The binder covers a surface of loops and neighboring helices where proline, phenylalanine, leucine and valine lie among polar and charged side chains. This surface belongs to a thioredoxin-like fold domain-containing protein from Halorhodospira, and the design is a 90-residue minibinder.

Target: MTKRLATIKILFLALLLAGCPNDAPGESTDTSASELEQFQDSHYITEGDGDMIVYAFTDPQCPACDQLHQRVAEGATPNIEWRWIPVGFLGQGARRDAANRIEEALDVDGEMAEEENRQLAVSLGVRSVPTIFYRHPNGETYHFSGGNQQQLSGLESVAEQYREEQ

Starting binder: SERERKKELAKEKLVAAMEADDKEERRERTKKLLEILQEISDEDIEEVFHDVFFEDEKFKNRPDAEELYYYWRGFIAAEIEELRARKRRQ

A model of the two together, with the target as the first chain:
Amino acid sequence: MTKRLATIKILFLALLLAGCPNDAPGESTDTSASELEQFQDSHYITEGDGDMIVYAFTDPQCPACDQLHQRVAEGATPNIEWRWIPVGFLGQGARRDAANRIEEALDVDGEMAEEENRQLAVSLGVRSVPTIFYRHPNGETYHFSGGNQQQLSGLESVAEQYREEQ
Amino acid sequence: SERERKKELAKEKLVAAMEADDKEERRERTKKLLEILQEISDEDIEEVFHDVFFEDEKFKNRPDAEELYYYWRGFIAAEIEELRARKRRQ
């Protein structure tokens, strides 16, 4: 009787001491549909040189996307390499702005590249921007929308754990 | 009725925000849309979106109407939630 109670207490303590993967932002996605390999074919723009790669769909006319870009530029996520995937979801002006951003950064046909990025987002079930995808240390691909300070702090904590495991 | 007047105004403001071309114009029109959306129920907001994207002649026959619907719905939902969060902090 007594040994079973002691075992339960030790298990709870061990869970509290481990890095908390379940505190990571977002939800796990279907691994076959959301593997980071399909993001390698997107037309993305790199920011940062951290060890953890994070992909984000953003629209250049979306205020929340502006705030996310600004937080990253101000150093919120030093252990992350961001891969920004511009898309124009809000209308024709947003599509032009996203296409121009891609073309200036990647020297490709910006209109074609934006359309391919937008088709990728639709195929992944993305229904808002910004939407962020990353590989969790548990091996699954996670995603979330927004990019507020709390989410970015949680993501950076995952990136720190990711670095320690290498 | 006042409810129906607000819904018609919300539809008008949504179309105007979607038709904006540059970033500043879209921001200004989106702000005006959000002002009216805060005065109507979530059910009426959903009806406004449905009517604009699937019954309005400007949008219902567009090949990308469903795509625009999902992104605008998500965009505005996020903006409304941010405004509600700010009010809770005041």

All structures and binding outcomes here are computed, not measured. Each trial mutates the reference, meaning the best binder so far, initially the starting design. Mutated positions are always the binder's.

Trial 1 makes R to G at position 26, in helix 2. The arginine rests against target Q61 and L90, hydrogen-bonding to Q61 and the L90 backbone. Is this variant a poorer binder than the reference?

Prediction: Yes, far poorer. No reliable bound arrangement emerges. Glycine cannot supply those side-chain bonds and may also loosen the helix.

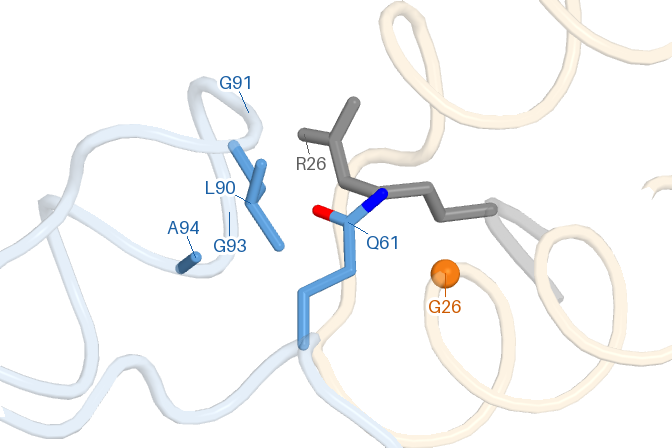
R to G at position 26 near target Q61 and L90, with the old side chain gray, the new orange and target residues blue. Here and below, any dashes link polar atoms that lie close in one sampled model; some don't hold up in repeat predictions, and the text doesn't count them.

Trial 2 makes F to Q at position 75, in helix 4, where the ring lies against target P63 and L90. Is this positive, negative or null for affinity?

Prediction: Strongly negative, most likely. The binder's placement becomes uncertain, probably because a polar amide suits this nonpolar patch poorly.

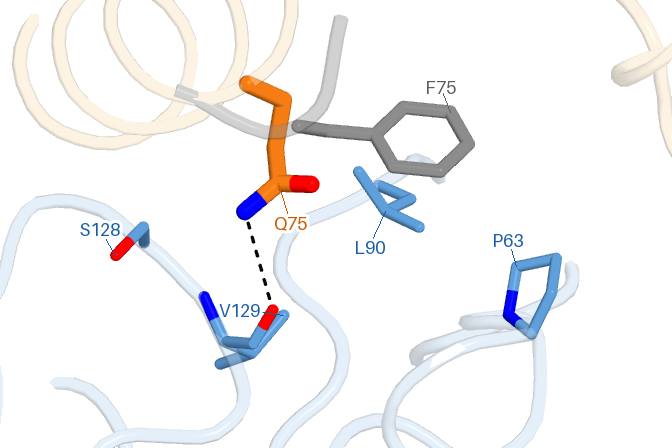
F to Q at position 75, near target P63 and L90.

Trial 3 pairs E to D at position 67 with Y to A at position 71, both in helix 4. E67 touches target V122, while Y71 meets target F89, V126 and R127 and hydrogen-bonds to the V126 backbone. Would you call the result a stronger or weaker binder?

Prediction: Neither; comparable, so the reference stays. D67 grazes V122, and binder R26 loses its bond to target L90. A71 still touches F89 and forms a backbone-to-backbone hydrogen bond with R127, which may offset losing the ring.

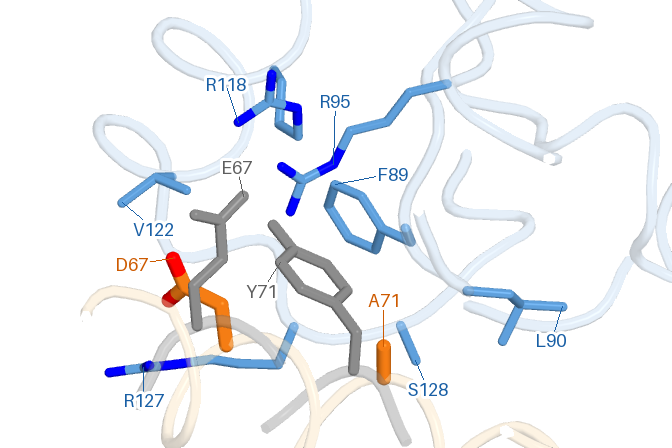
Y to A at position 71 and E to D at position 67, near target F89, V122 and R127.

Trial 4 combines R to Y at position 26 with E to D at position 67, replacing residues that contact target Q61 and L90, and V122, respectively. Is the effect on affinity enhancing, neutral or detrimental?

Prediction: Severely detrimental, with no dependable complex. Since D67 is tolerated in trial 3, suspicion falls on tyrosine, which probably cannot reproduce arginine's hydrogen bonds.

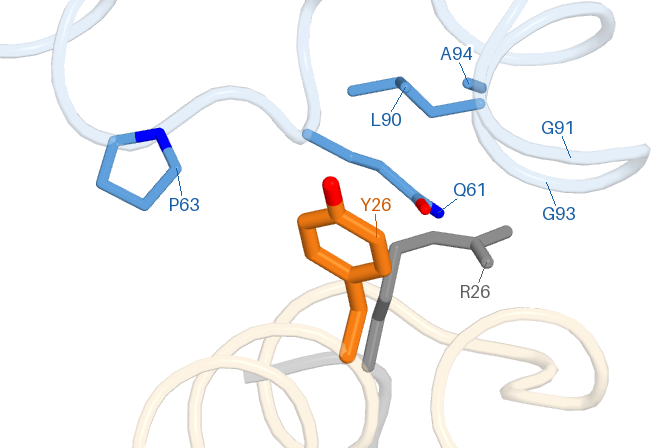
R to Y at position 26, near target Q61 and L90.

Trial 5 makes G to S at position 74 and F to M at position 75. G74 brushes target R127 and S128; F75 covers target P63 and L90. Which word fits the variant's binding, stronger or weaker?

Prediction: Stronger, and both mutations enter the reference. S74 settles against S128, and M75 still covers P63 and L90. Elsewhere, binder D21 bonds to the target G93 backbone, and binder Y71 and E79 reach target V129 and P63, respectively. Serine may fill a gap while flexible methionine preserves nonpolar contact, but neither can be credited alone.

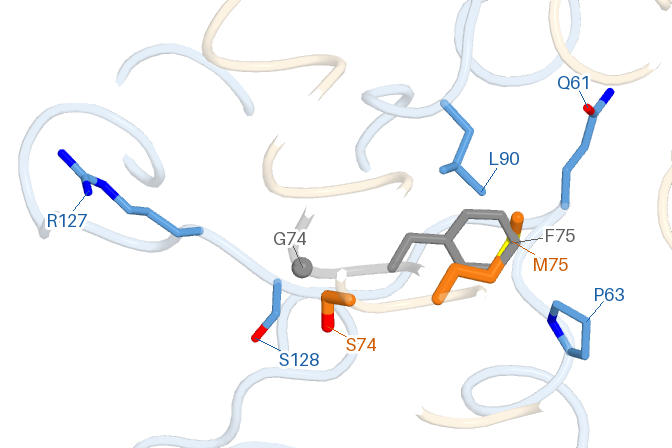
G to S at position 74 and F to M at position 75, near target P63, L90 and S128.

Trial 6 makes E to D at position 66, a helix 4 residue that skims target R127. Does this compromise binding?

Prediction: No, binding is essentially unchanged, and the reference stays. The shorter D66 has no lasting target contact, suggesting that the original touch contributes little.

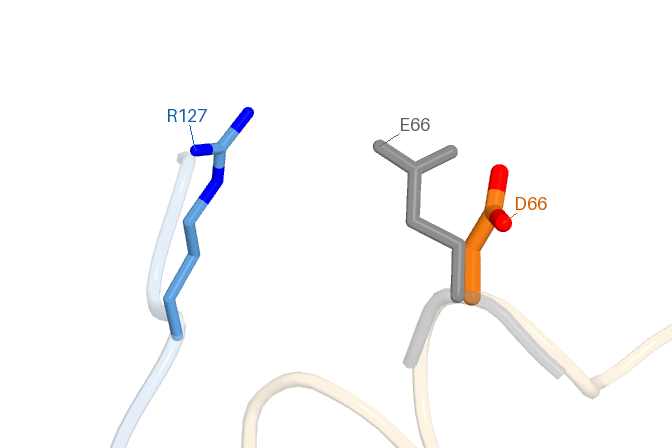
E to D at position 66, near target R127.

Trial 7 makes D to A at position 21 and E to R at position 79. Loop residue D21 forms a salt bridge with target R96 and hydrogen bonds with target Q61 and G93. E79, in helix 4, touches target P63. Is this variant a poorer binder?

Prediction: Yes, far poorer, and it cannot be placed reliably. Losing the salt bridge is a plausible cause, but so is reversing the charge at 79.

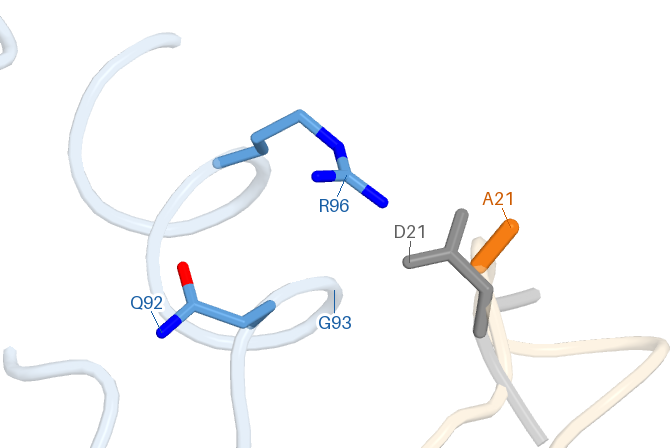
D to A at position 21, near target G93 and R96.

Trial 8 makes E to Q at position 67, which lightly touches target F89 and V122. Would you rate it positive, negative or null for affinity?

Prediction: Null, most likely, and it is not kept. Q67 leans on V122, and binder D64 gains a salt bridge with target R95. Added contacts need not improve predicted affinity.

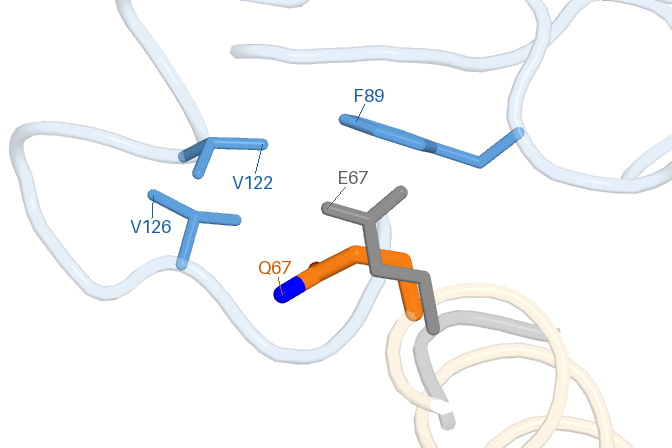
E to Q at position 67, near target F89 and V122.

Trial 9 makes Y to L at position 71 and W to I at position 72. Y71 spans target F89 and V126 through V129, bonding to the V126 backbone. W72 lies on target L90 and hydrogen-bonds to its backbone. Is the result a stronger or weaker binder?

Prediction: Much weaker. L71 retains F89 and S128 and forms a backbone bond with R127, but I72 scarcely reaches L90. Binder Y70 loses its bond to R127, and binder M75 leaves target P63. Isoleucine lacks tryptophan's broad ring and NH donor, which may matter, though the mutations are not separated.

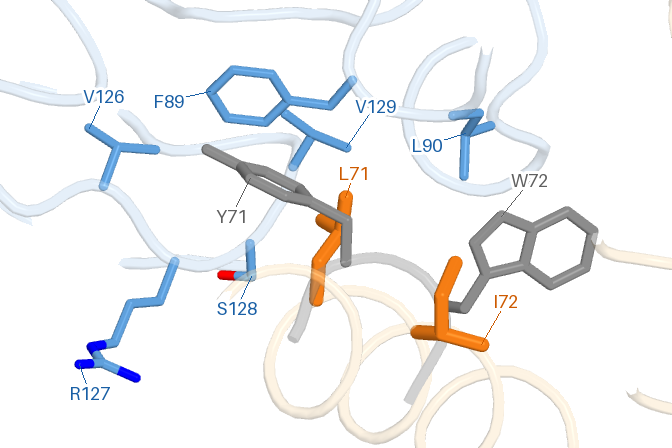
Y to L at position 71 and W to I at position 72, near target F89 and L90.

Trial 10 makes K to A at position 31, a helix 2 site without persistent target contact. Is the effect on affinity enhancing, neutral or detrimental?

Prediction: Neutral, so K31 stays. Alanine also makes no lasting contact, as expected outside the interface.

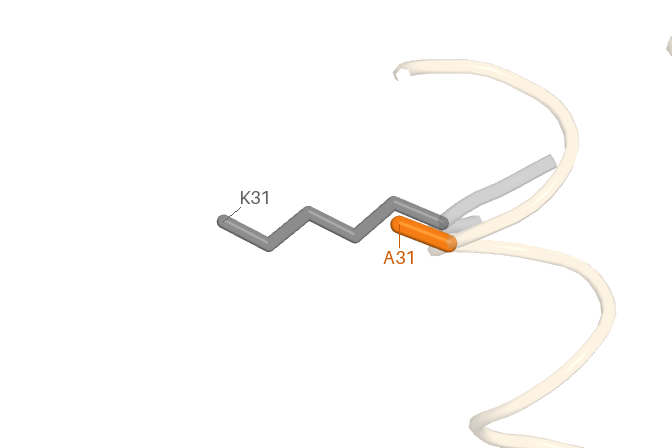
K to A at position 31, with no target residue close enough to draw.

Trial 11 makes D to S at position 21 and Y to M at position 71. D21 engages target Q61, G93 and R96; Y71 covers target F89 and V126 through V129. Which would you pick, stronger or weaker binding?

Prediction: Weaker. S21 trades the aspartate's interactions for a backbone hydrogen bond to R96. M71 keeps the packing without the V126 bond. Binder D64 gains a salt bridge with target R95, while binder E79 leaves target P63. With packing at 71 preserved, losing the aspartate seems the likelier cause.

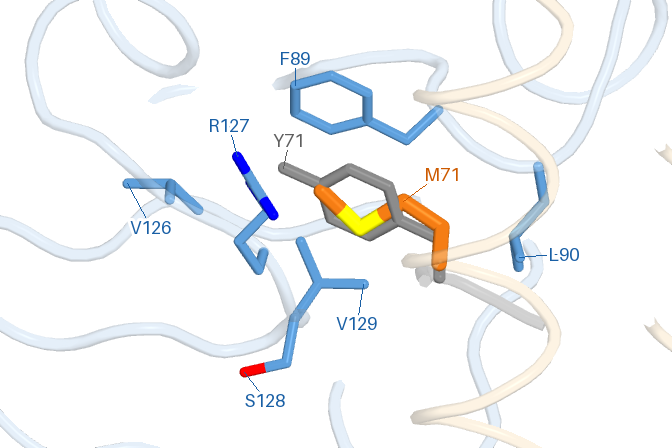
Y to M at position 71, near target F89 and V126 through V129.

Trial 12 makes K to Y at position 23 and E to R at position 79. K23, in helix 2, bonds to the target's P60 backbone, rests on its Q61 and forms a salt bridge with its D66. E79 touches target P63. Is binding compromised?

Prediction: Yes, badly, leaving no trustworthy bound model. Tyrosine cannot replace lysine's charge, but R79 also appears in trial 7, so either mutation could be responsible.

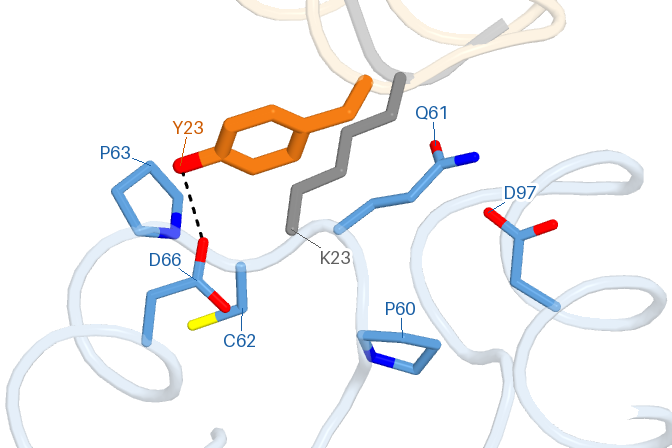
K to Y at position 23, near target P60, Q61 and D66.

Trial 13 makes E to R at position 82, in helix 4, where glutamate has no regular target partner. Is this variant a poorer binder?

Prediction: No, an equivalent one, and it is not kept. R82 just reaches target P63 and Q67, apparently too lightly to matter.

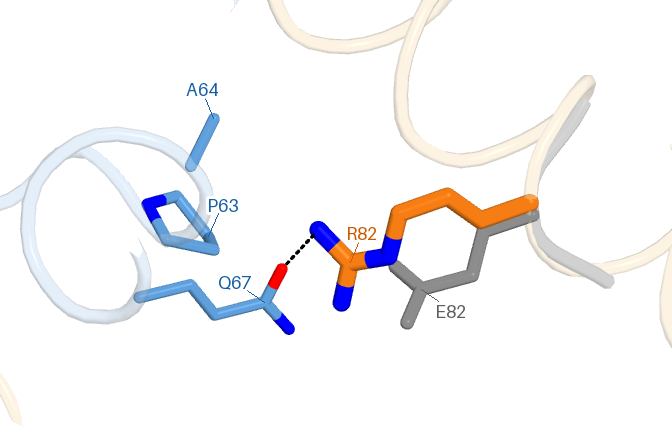
E to R at position 82, near target P63 and Q67.

Trial 14 makes E to L at position 66 and E to F at position 82. E66 grazes target R127, and E82 lacks a consistent contact. Is the pair positive, negative or null for affinity?

Prediction: Strongly negative, most likely. The binder shifts on the target, yet neither new residue engages it steadily. The contacts do not explain this loss.

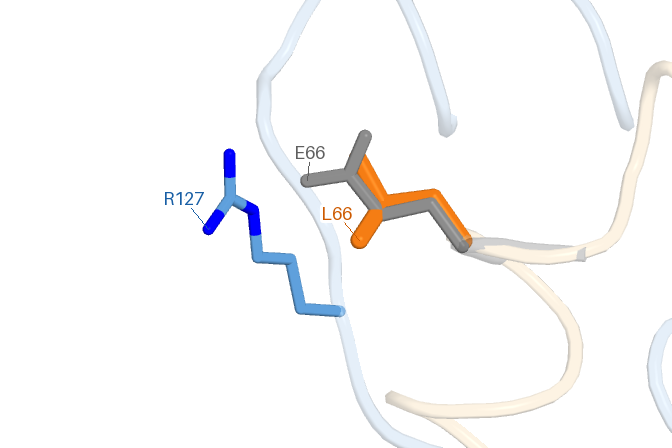
E to L at position 66, near target R127.

Trial 15 makes R to T at position 26 and Y to L at position 71. R26 bonds to target Q61 and L90; Y71 spans target F89 and V126 through V129. Would you expect a stronger or weaker binder?

Prediction: Much weaker. T26 only brushes Q61, L71 loses V126 while keeping its other neighbors, and binder D21 loses its bond to target G93. Threonine is probably too short to replace arginine, although leucine may share the blame.

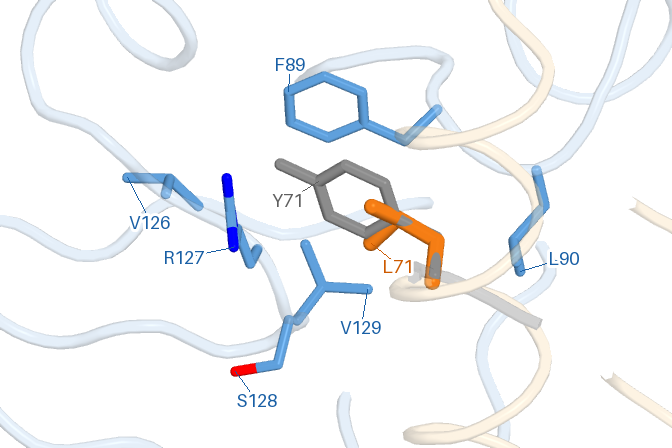
Y to L at position 71, near target F89 and V126 through V129.

Trial 16 makes Y to F at position 71. The tyrosine lies across target F89 and V126 through V129, hydrogen-bonding to the V126 backbone. Is removing its hydroxyl enhancing, neutral or detrimental for affinity?

Prediction: Enhancing, and this becomes the reference. F71 keeps all the packing without the hydrogen bond. Perhaps that bond does not repay the cost of taking a hydroxyl out of water.

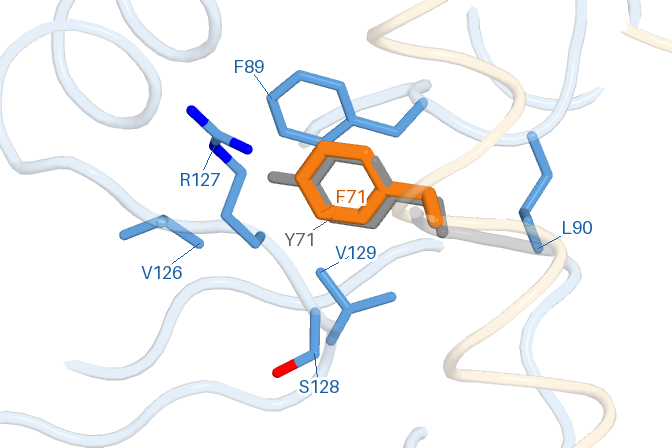
Y to F at position 71, near target F89 and V126 through V129.

The best design carries G to S at position 74, F to M at position 75 and Y to F at position 71. Its interface is modelled with confidence, and it is predicted to bind far better than the start.

Final binder: SERERKKELAKEKLVAAMEADDKEERRERTKKLLEILQEISDEDIEEVFHDVFFEDEKFKNRPDAEELYYFWRSMIAAEIEELRARKRRQ

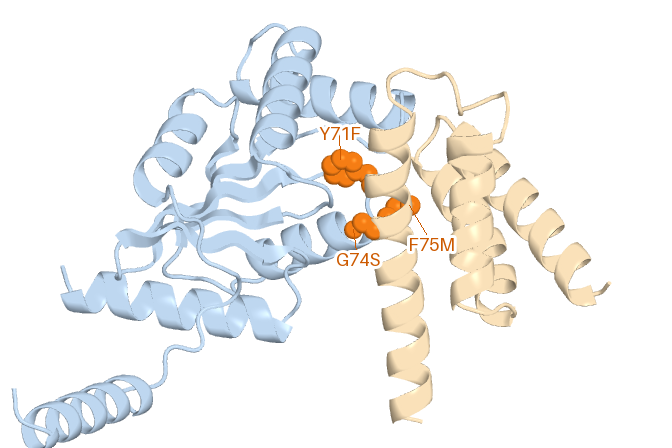
The final complex, with the target pale blue, the binder pale orange and side chains that differ from the start as orange spheres.

Against this target, the predictions favor a binder with a polar cluster and a largely nonpolar helix face. In the cluster, they favor arginine at 26 for target Q61 and the L90 backbone and, on evidence from paired mutations, aspartate at 21 for target R96 and lysine at 23 for target D66. Along helix 4, they favor phenylalanine at 71 against target F89 and V126 through V129, probably tryptophan at 72 on target L90, and serine at 74 beside target S128 together with methionine at 75 over target P63 and L90.

Binder positions 31, 66, 67 and 82 tolerate the single mutations tried. The predictions argue against replacing R26 or putting a polar amide at 75 and, less certainly, against leucine at 71, arginine at 79, or hydrophobic residues at both 66 and 82.